The target is an ArsR family transcriptional regulator from Pseudoflavonifractor.

Target sequence: MEGPGIFKALSDPVRREILLLLRGGELPAGEIAVRLSMTAAAASYHLSCMKRAGLIRERREKNYIYYEMNATVLEEAVLWLSQLCAGAGEERHEARKTVEDAVLYSDGAAAGGDTGGSAGAAGGDSHAL

Starting binder sequence: PSRRERLVKLFENLYELAERGELDEYFDAGLSPDRIIEELADILKAIYMALGLDVEVFEEAFEEFKRRLQ

Modelled complex:
Amino acid sequence: MEGPGIFKALSDPVRREILLLLRGGELPAGEIAVRLSMTAAAASYHLSCMKRAGLIRERREKNYIYYEMNATVLEEAVLWLSQLCAGAGEERHEARKTVEDAVLYSDGAAAGGDTGGSAGAAGGDSHAL
Amino acid sequence: PSRRERLVKLFENLYELAERGELDEYFDAGLSPDRIIEELADILKAIYMALGLDVEVFEEAFEEFKRRLQ
């Protein structure tokens, strides 16, 4: 599981800034360095750490390397924390599903709000993503 | 429960783990539980922003969690 490595990599605020730059799409290392006012060597170091943690992927196109965010890994990191909180036992699997729905994929933002108390839990609404 | 309430519960549970030392291996040695939860909040906020999730609800939940901690 990559969860612990992801949290260690993101404990550095520079790497958090790189992550936020990449939410708008892939970028080459040189552009990242320019936007964050750092040397090419410093950017390469941080990108290497993030790649090793699985936070970003390389895409090669001829003489260019582009970096892109790995959204699936970010989601797994949040789920990993939720699993730690669920404790031991058979209910860990069900707690993961509940926290995943509550923390990552509720139907509150993109699919419309579910503000009716327990209605969302009972209704079987189409809030899946 | 609302998304905010579920996030508050997540923070409360994470803080209990930090108090029991169960998160120590994931952070620098010697961090207090208060420092660990602040680091986690910063990291989770960045993840929420990167994924386009509702940061306002996240921030409200963390502030409420801190209020209950007092």
């Amino acid at each position: 599981m990559e969860g612990p490595g992801i949290f260690k990599a993101l404990s550095d605020p520079v790497r958090r800034e790189i992550l936020l730059l990449l939410r708008g799409g892939e970028l080459p290392a040189g552009e990242i360095a320019v936007r964050l006012s750092m040397t090419a060597a410093a950017a390469s170091y941080h990108l290497s750490c993030m790649k090793r943690a699985g936070l970003i992927r390389e895409r090669r196109e001829k003489n260019y390397i582009y970096y892109e965010m790995n959204a699936t890994v970010l989601e797994e990191a949040v789920l990993w924390l939720s699993q730690l909180c669920a404790g031991a036992g058979e209910e860990r699997h069900e707690a993961r599903k509940t926290v995943e729905d509550a923390v990552l994929y509720s139907d509150g933002a993109a699919a419309g709000g579910d503000t009716g108390g327990s209605a969302g839990a009972a209704g079987g609404d189409s809030h899946a993503l | 429960p609302s998304r905010r309430e579920r996030l508050v519960k997540l923070f409360e549970n994470l803080y209990e783990l930090a108090e029991r030392g169960e998160l120590d291996e994931y952070f620098d040695a010697g961090l207090s539980p208060d420092r660990i939860i602040e680091e986690l909040a910063d990291i989770l906020k960045a993840i929420y922003m990167a994924l386009g999730l509702d940061v306002e609800v996240f921030e409200e939940a963390f502030e409420e969690f801190k209020r209950r901690l007092q």

All structures and binding outcomes here are computed predictions that experiments would have to confirm.

## Step 1: D42A

Binder D42, in helix 3, only grazes target R16. Suppose D42A were present. Would predicted binding be poorer?

Result: No, about as good as before. Alanine also grazes R16, suggesting that the acid adds little despite the nearby positive charge. The starting design stays.

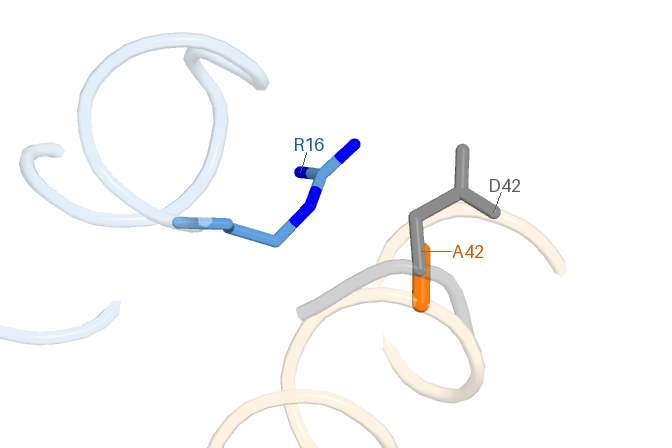
D42A beside target R16, with the old side chain gray, the new one orange and target residues blue. Each close-up shows one of several predicted models, with close polar atoms joined by dashes; the text counts only contacts that most of the models share.

## Step 2: L40I and M49I

In binder helix 3, L40 rests against target F7 and L81. Binder M49 contacts target L20, and its backbone hydrogen-bonds to target R23. Rate L40I with M49I for predicted binding: helps, hurts, or neutral?

Result: Neutral. I40 loses F7 and only brushes L81, while I49 keeps the earlier contacts and adds packing against R23. Loss and gain may cancel. Neither substitution is kept.

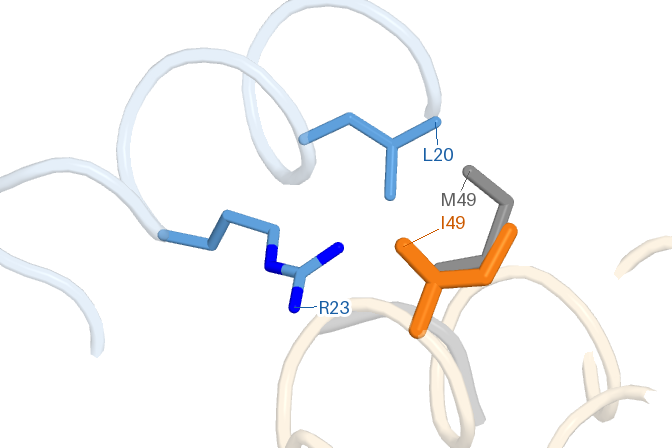
M49I with target L20 and R23.

## Step 3: L10F

Binder L10, in helix 1, makes only glancing contact with target S82, C85 and V103. Does L10F give better predicted affinity than the starting design has?

Result: Yes, better affinity. F10 settles against target L81, S82, C85 and V99, so the larger ring probably fills a mostly nonpolar space that leucine left open. Binder E39 also gains a hydrogen bond to target S11, while binder M49 loses its bond to target R23. L10F is carried forward.

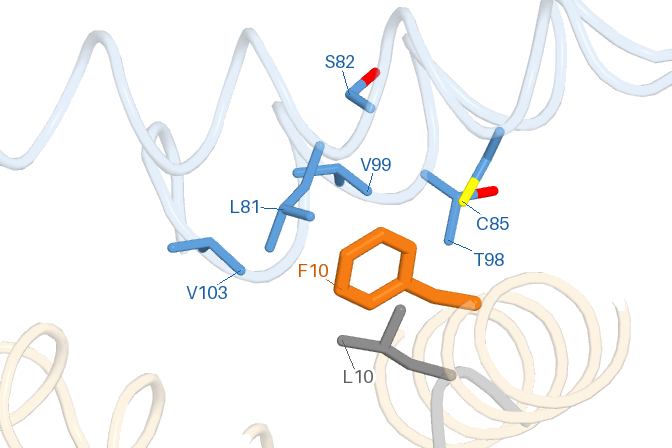
L10F among target L81, S82, C85, T98, V99 and V103.

## Step 4: N13S and A46T

Binder N13, in helix 1, touches target C85, and binder A46, in helix 3, touches target R16. Suppose N13S and A46T were present. Would predicted binding be poorer?

Result: No, better. S13 still touches C85, and T46 reaches target L20 as well as R16. Threonine's extra bulk may improve the fit, but the credit cannot be divided between the substitutions. Both join F10 in the best design so far.

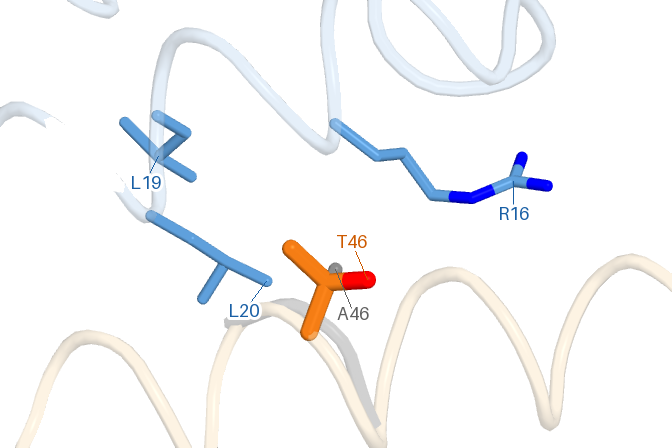
A46T with target R16, L19 and L20.

## Step 5: L14Q

Binder L14, in helix 1, lies against target L81 and C85. Rate L14Q for predicted binding: helps, hurts, or neutral?

Result: Hurts greatly. Q14 merely skims target L84, and the binder shifts. Its F10, S13 and L17 lose contact with target V99, C85 and L84, respectively. New salt bridges from binder E39 and D42 to target R16 do not compensate. A polar amide probably cannot replace leucine on this hydrophobic patch, and L14 stays.

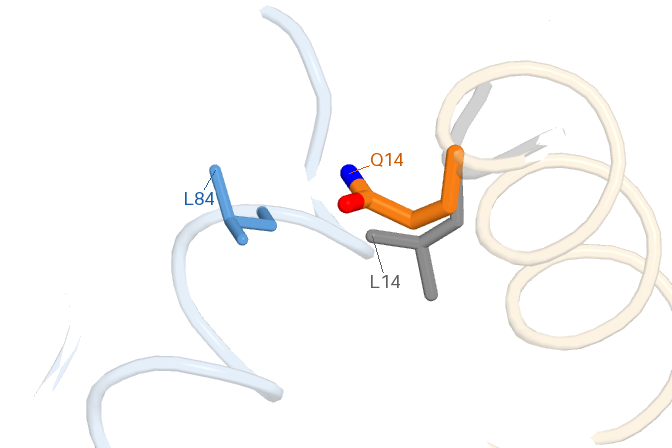
L14Q near target L84, with the old binder laid onto the new pose.

## Step 6: L51I and D54H

Binder L51, in helix 3, contacts target A71, L74 and E75. Binder D54, in the following loop, brushes target S106. Do L51I and D54H give better predicted affinity than the best design so far has?

Result: No, poorer affinity. I51 keeps A71 and L74 but loses E75, and H54 still brushes S106. Binder Y48 loses its hydrogen bond to the backbone of target A102. Isoleucine's branching near the backbone may fit less well, though histidine could share the blame. Both are dropped.

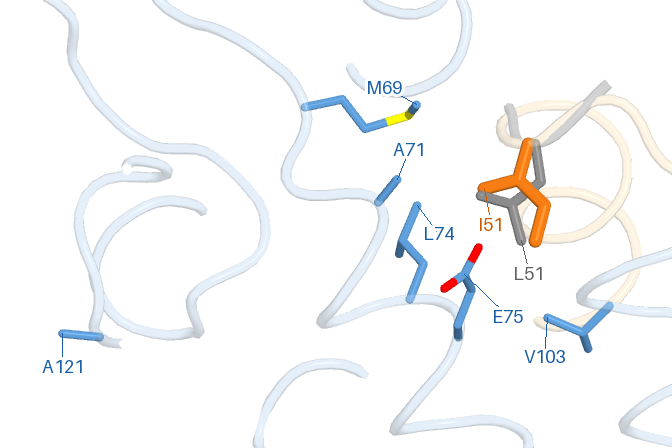
L51I among target M69, A71, L74, E75, V103 and A121.

## Step 7: L7A and E25L

Binder L7, in helix 1, rests on target A102, and binder E25, in helix 2, grazes target K8. Suppose L7A and E25L were present. Would predicted binding be poorer?

Result: No, about as good as before. A7 only skims target L104, and L25 still grazes K8. Binder Y48 loses its bond to A102, but binder Y26 bonds to the backbone of target M1, and binder F27 meets target F7. These gains may offset the losses. Neither substitution is kept.

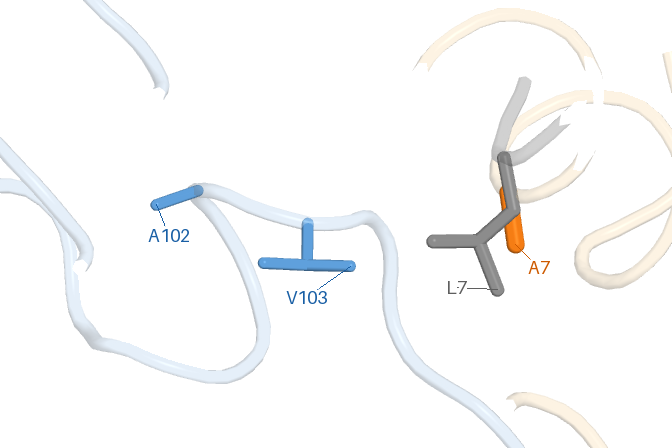
L7A near target A102 and V103.

## Step 8: K45R

Binder K45, in helix 3, has no lasting contact with the target. Rate K45R for predicted binding: helps, hurts, or neutral?

Result: Neutral. Arginine keeps the positive charge and likewise finds no steady partner, which probably explains the lack of effect. K45 stays.

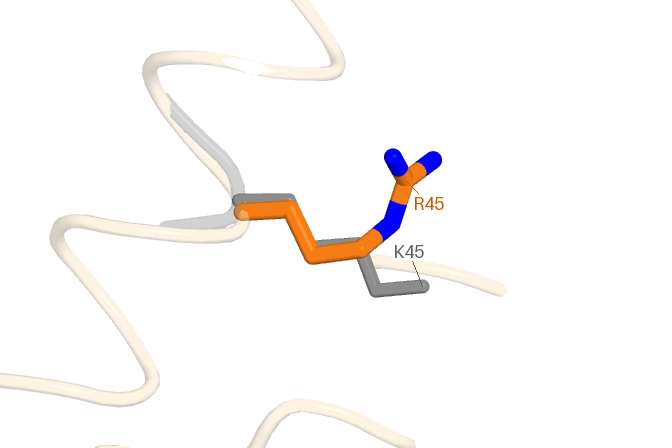
K45R, with no target residue close enough to be drawn.

## Step 9: E25H and L51E

Binder E25 sits at the fringe, near target K8, while binder L51 lies against target A71, L74 and E75. Do E25H and L51E give better predicted affinity than the best design so far has?

Result: No, poorer affinity. H25 remains marginal, but E51 gives up leucine's packing and brings a negative charge close to E75. Binder A50 also loses target L19. Repulsion and lost nonpolar contact are plausible causes, although L51E is not tested alone. Both are dropped.

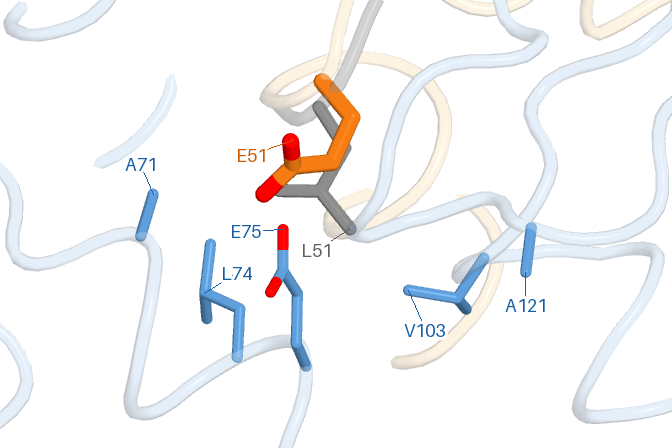
L51E among target A71, L74, E75, V103 and A121.

## Step 10: L51F

Binder L51 again starts out against target A71, L74 and E75. Suppose L51F were present. Would predicted binding be poorer?

Result: No, about as good as before. F51 preserves those contacts and adds target L104. Binder A50 trades target L19 for M69, and binder R3 gains contact with target A102. The site seems to accept a larger hydrophobic side chain without rewarding it, so L51 stays.

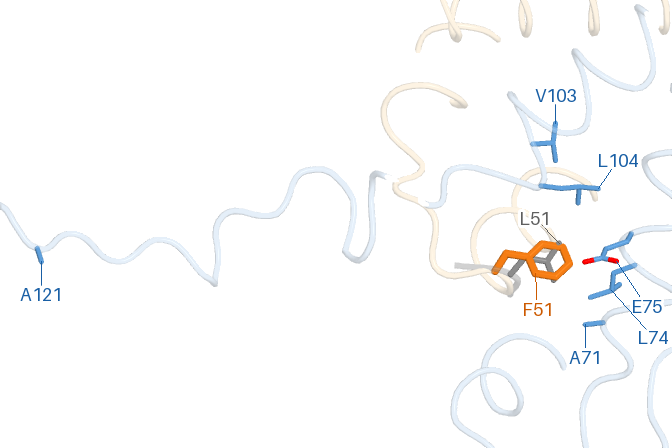
L51F among target A71, L74, E75, V103, L104 and A121.

## Step 11: R3H and L51D

Binder R3, in helix 1, forms a salt bridge with target D107, and binder L51 contacts target A71, L74 and E75. Rate R3H with L51D for predicted binding: helps, hurts, or neutral?

Result: Hurts greatly. Neither new residue holds a steady contact, the binder shifts, and its Y48 loses the bond to target A102. Histidine is short and mostly uncharged, while aspartate is ill suited to a nonpolar patch beside an acid. Either could contribute, and both are dropped.

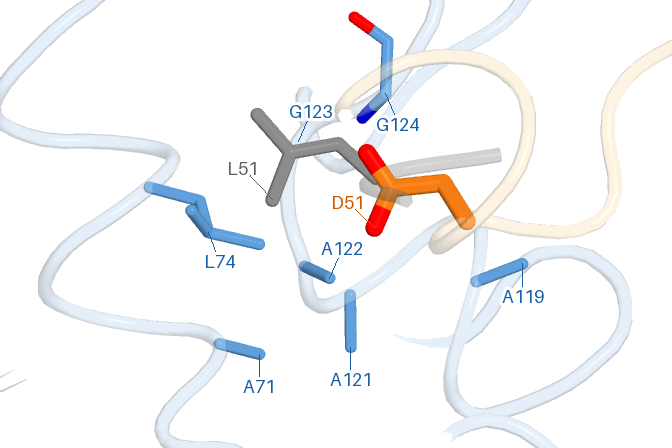
L51D with target A71, L74, A119, A121, A122, G123 and G124.

## Step 12: R3Y and F10I

Binder R3 pairs with target D107, and binder F10 nestles against target L81, S82, C85 and V99. Do R3Y and F10I give better predicted affinity than the best design so far has?

Result: No, far poorer affinity. Y3 exchanges the salt bridge for contact with target A102, and I10 reaches only target C85 and T98. Binder L17, I47 and Y48 lose their links to target C85, V78 and A102, respectively. Losing the ring probably matters, given step 3, but the lost charge may too. Neither substitution is kept.

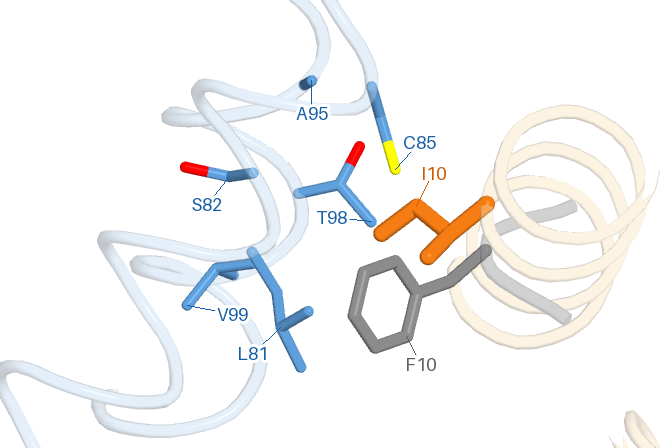
F10I among target L81, S82, C85, A95, T98 and V99.

## Step 13: D42A

In the binder now carrying F10, S13 and T46, D42 still only grazes target R16. Suppose D42A were present. Would predicted binding be poorer?

Result: No, about as good as before. Alanine makes the same faint contact, so the acid appears dispensable in this background too. The design is left unchanged.

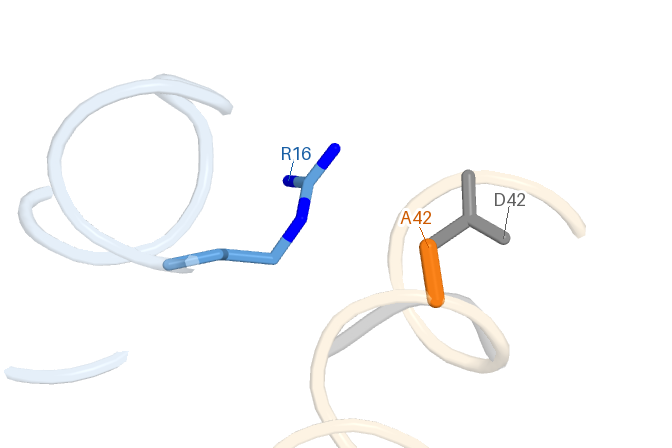
D42A beside target R16.

## Step 14: R3A and L51A

Binder R3 bridges to target D107, and binder L51 leans on target A71, L74 and E75. Rate R3A with L51A for predicted binding: helps, hurts, or neutral?

Result: Hurts. Neither alanine keeps a steady contact, although binder A50 picks up target M69. Since no acid is introduced, simply removing the original interactions seems costly, though their shares are unknown. Both are dropped.

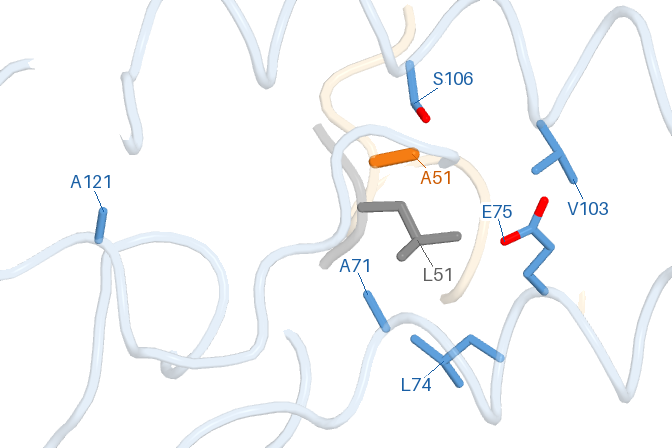
L51A with target A71, L74, E75, V103, S106 and A121.

## Step 15: Y48L and L51D

In binder helix 3, Y48 hydrogen-bonds to the backbone of target A102, and L51 contacts target A71, L74 and E75. Do Y48L and L51D give better predicted affinity than the best design so far has?

Result: No, poorer affinity. Both new residues touch L74, but the hydrogen bond and the A71 and E75 contacts disappear. Binder helix 3 gains contacts with target F7, M69 and V73, while helix 1 loses some with target C85 and T98. Removing tyrosine's hydroxyl and placing an acid against L74 may both cost something. Neither is kept.

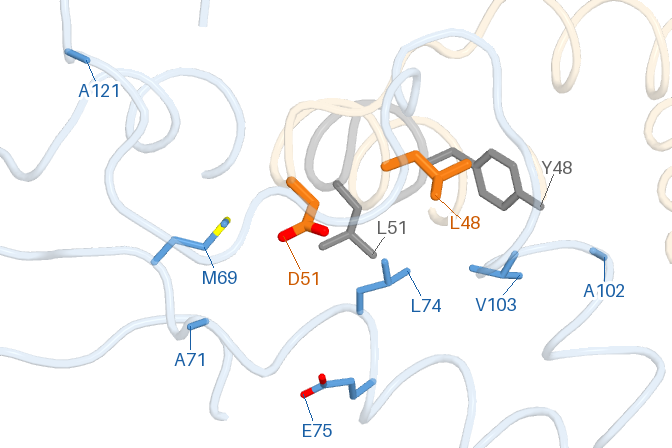
Y48L and L51D with target M69, A71, L74, E75, A102, V103 and A121.

## Step 16: Y26R and A50L

Binder Y26, in helix 2, lies against target G3 and W80 and hydrogen-bonds to the G3 backbone. Binder A50, in helix 3, touches target L19. Suppose Y26R and A50L were present. Would predicted binding be poorer?

Result: Yes, poorer. R26 touches target G3, F7 and W80 and forms a backbone bond with target K8, while L50 spreads over target L19, L20, R23 and M69. However, the binder shifts, and its L51 loses target A71 and L74. Extra bulk at position 50 may displace its neighbor, though Y26R could also be responsible. Both are dropped.

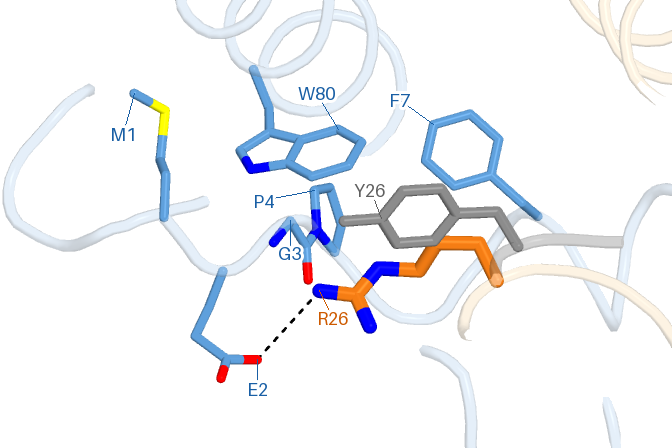
Y26R with target M1, E2, G3, P4, F7 and W80.

## Step 17: L17M

Binder L17, in helix 1, rests against target L84 and C85. Rate L17M for predicted binding: helps, hurts, or neutral?

Result: Hurts. Methionine touches the same residues, so the contacts do not explain the decline. Its greater flexibility is one possible cost. L17 stays.

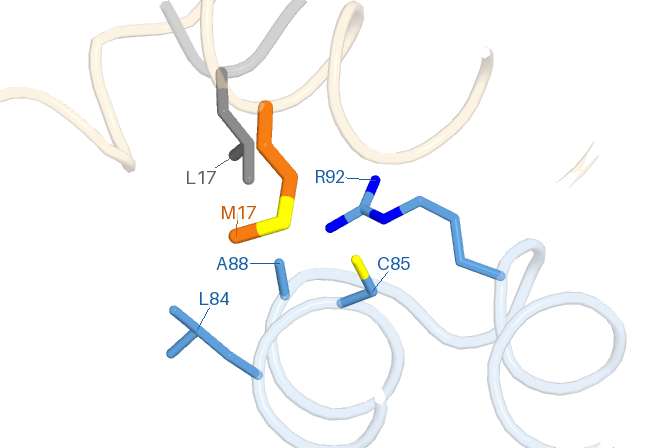
L17M with target L84, C85, A88 and R92.

## Step 18: M49V and A50E

In binder helix 3, M49 touches target L20, and A50 touches target L19. Do M49V and A50E give better predicted affinity than the best design so far has?

Result: No, far poorer affinity. V49 keeps L20 and adds packing and a backbone hydrogen bond with target R23. E50 presses among target L19, L20, R23, M69 and L74 and bonds to the L20 backbone, while binder Y48 loses its bond to target A102. A similar branched residue at 49 was tolerated in step 2, so a bulky acid in largely nonpolar surroundings is the likelier, though unproven, cause. Both are dropped.

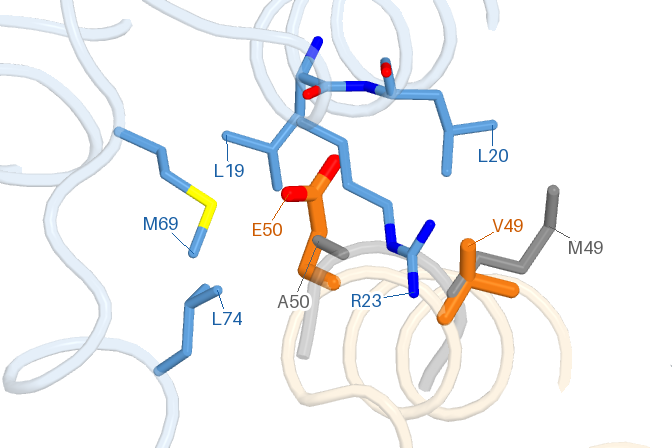
M49V and A50E with target L19, L20, R23, M69 and L74.

## The final design

The best design overall comes from step 4 and carries L10F, N13S and A46T. It is predicted to bind far better than the starting design, with a confidently modelled interface.

Final binder sequence: PSRRERLVKFFESLYELAERGELDEYFDAGLSPDRIIEELADILKTIYMALGLDVEVFEEAFEEFKRRLQ

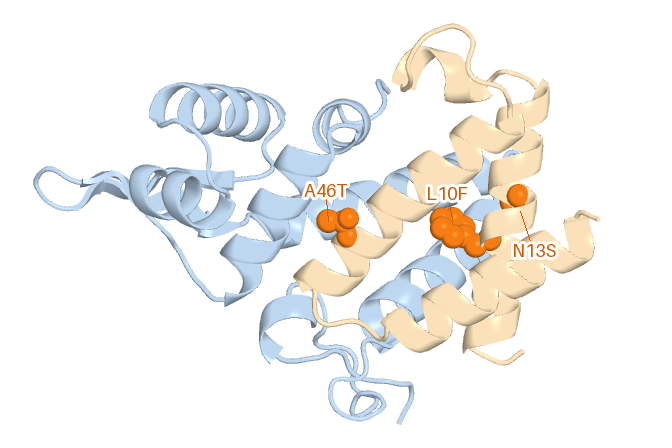
The final complex, with the target pale blue, the binder pale orange and side chains that differ from the start as orange spheres.

## What this target wants

The predictions favor a largely hydrophobic face built from binder helices 1 and 3. On helix 1, they favor phenylalanine at 10 and leucines at 14 and 17, covering the target surface around L81, L84 and C85. These preferences have the clearest support, since each position is tested alone.

On helix 3, binder L40, I43, L44 and I47 cover target F7, L10, L74, V78 and L81 in the model. Position 51 appears to suit leucine or phenylalanine, and position 50 a small residue such as alanine. T46, against target R16 and L20, is favored together with S13.

Binder R3, Y26 and Y48 provide modelled polar links to target D107, G3 and A102 and seem worth keeping, although none is changed alone. Binder positions 42 and 45 tolerate the substitutions tried.

The predictions argue against glutamine at 14 and methionine at 17 and, less directly, against acids at 50 or 51, bulk at 50, and shrinking 10 or 51. Extra contacts are not enough to improve predicted binding when they come with misplaced charge or disturb the existing packing.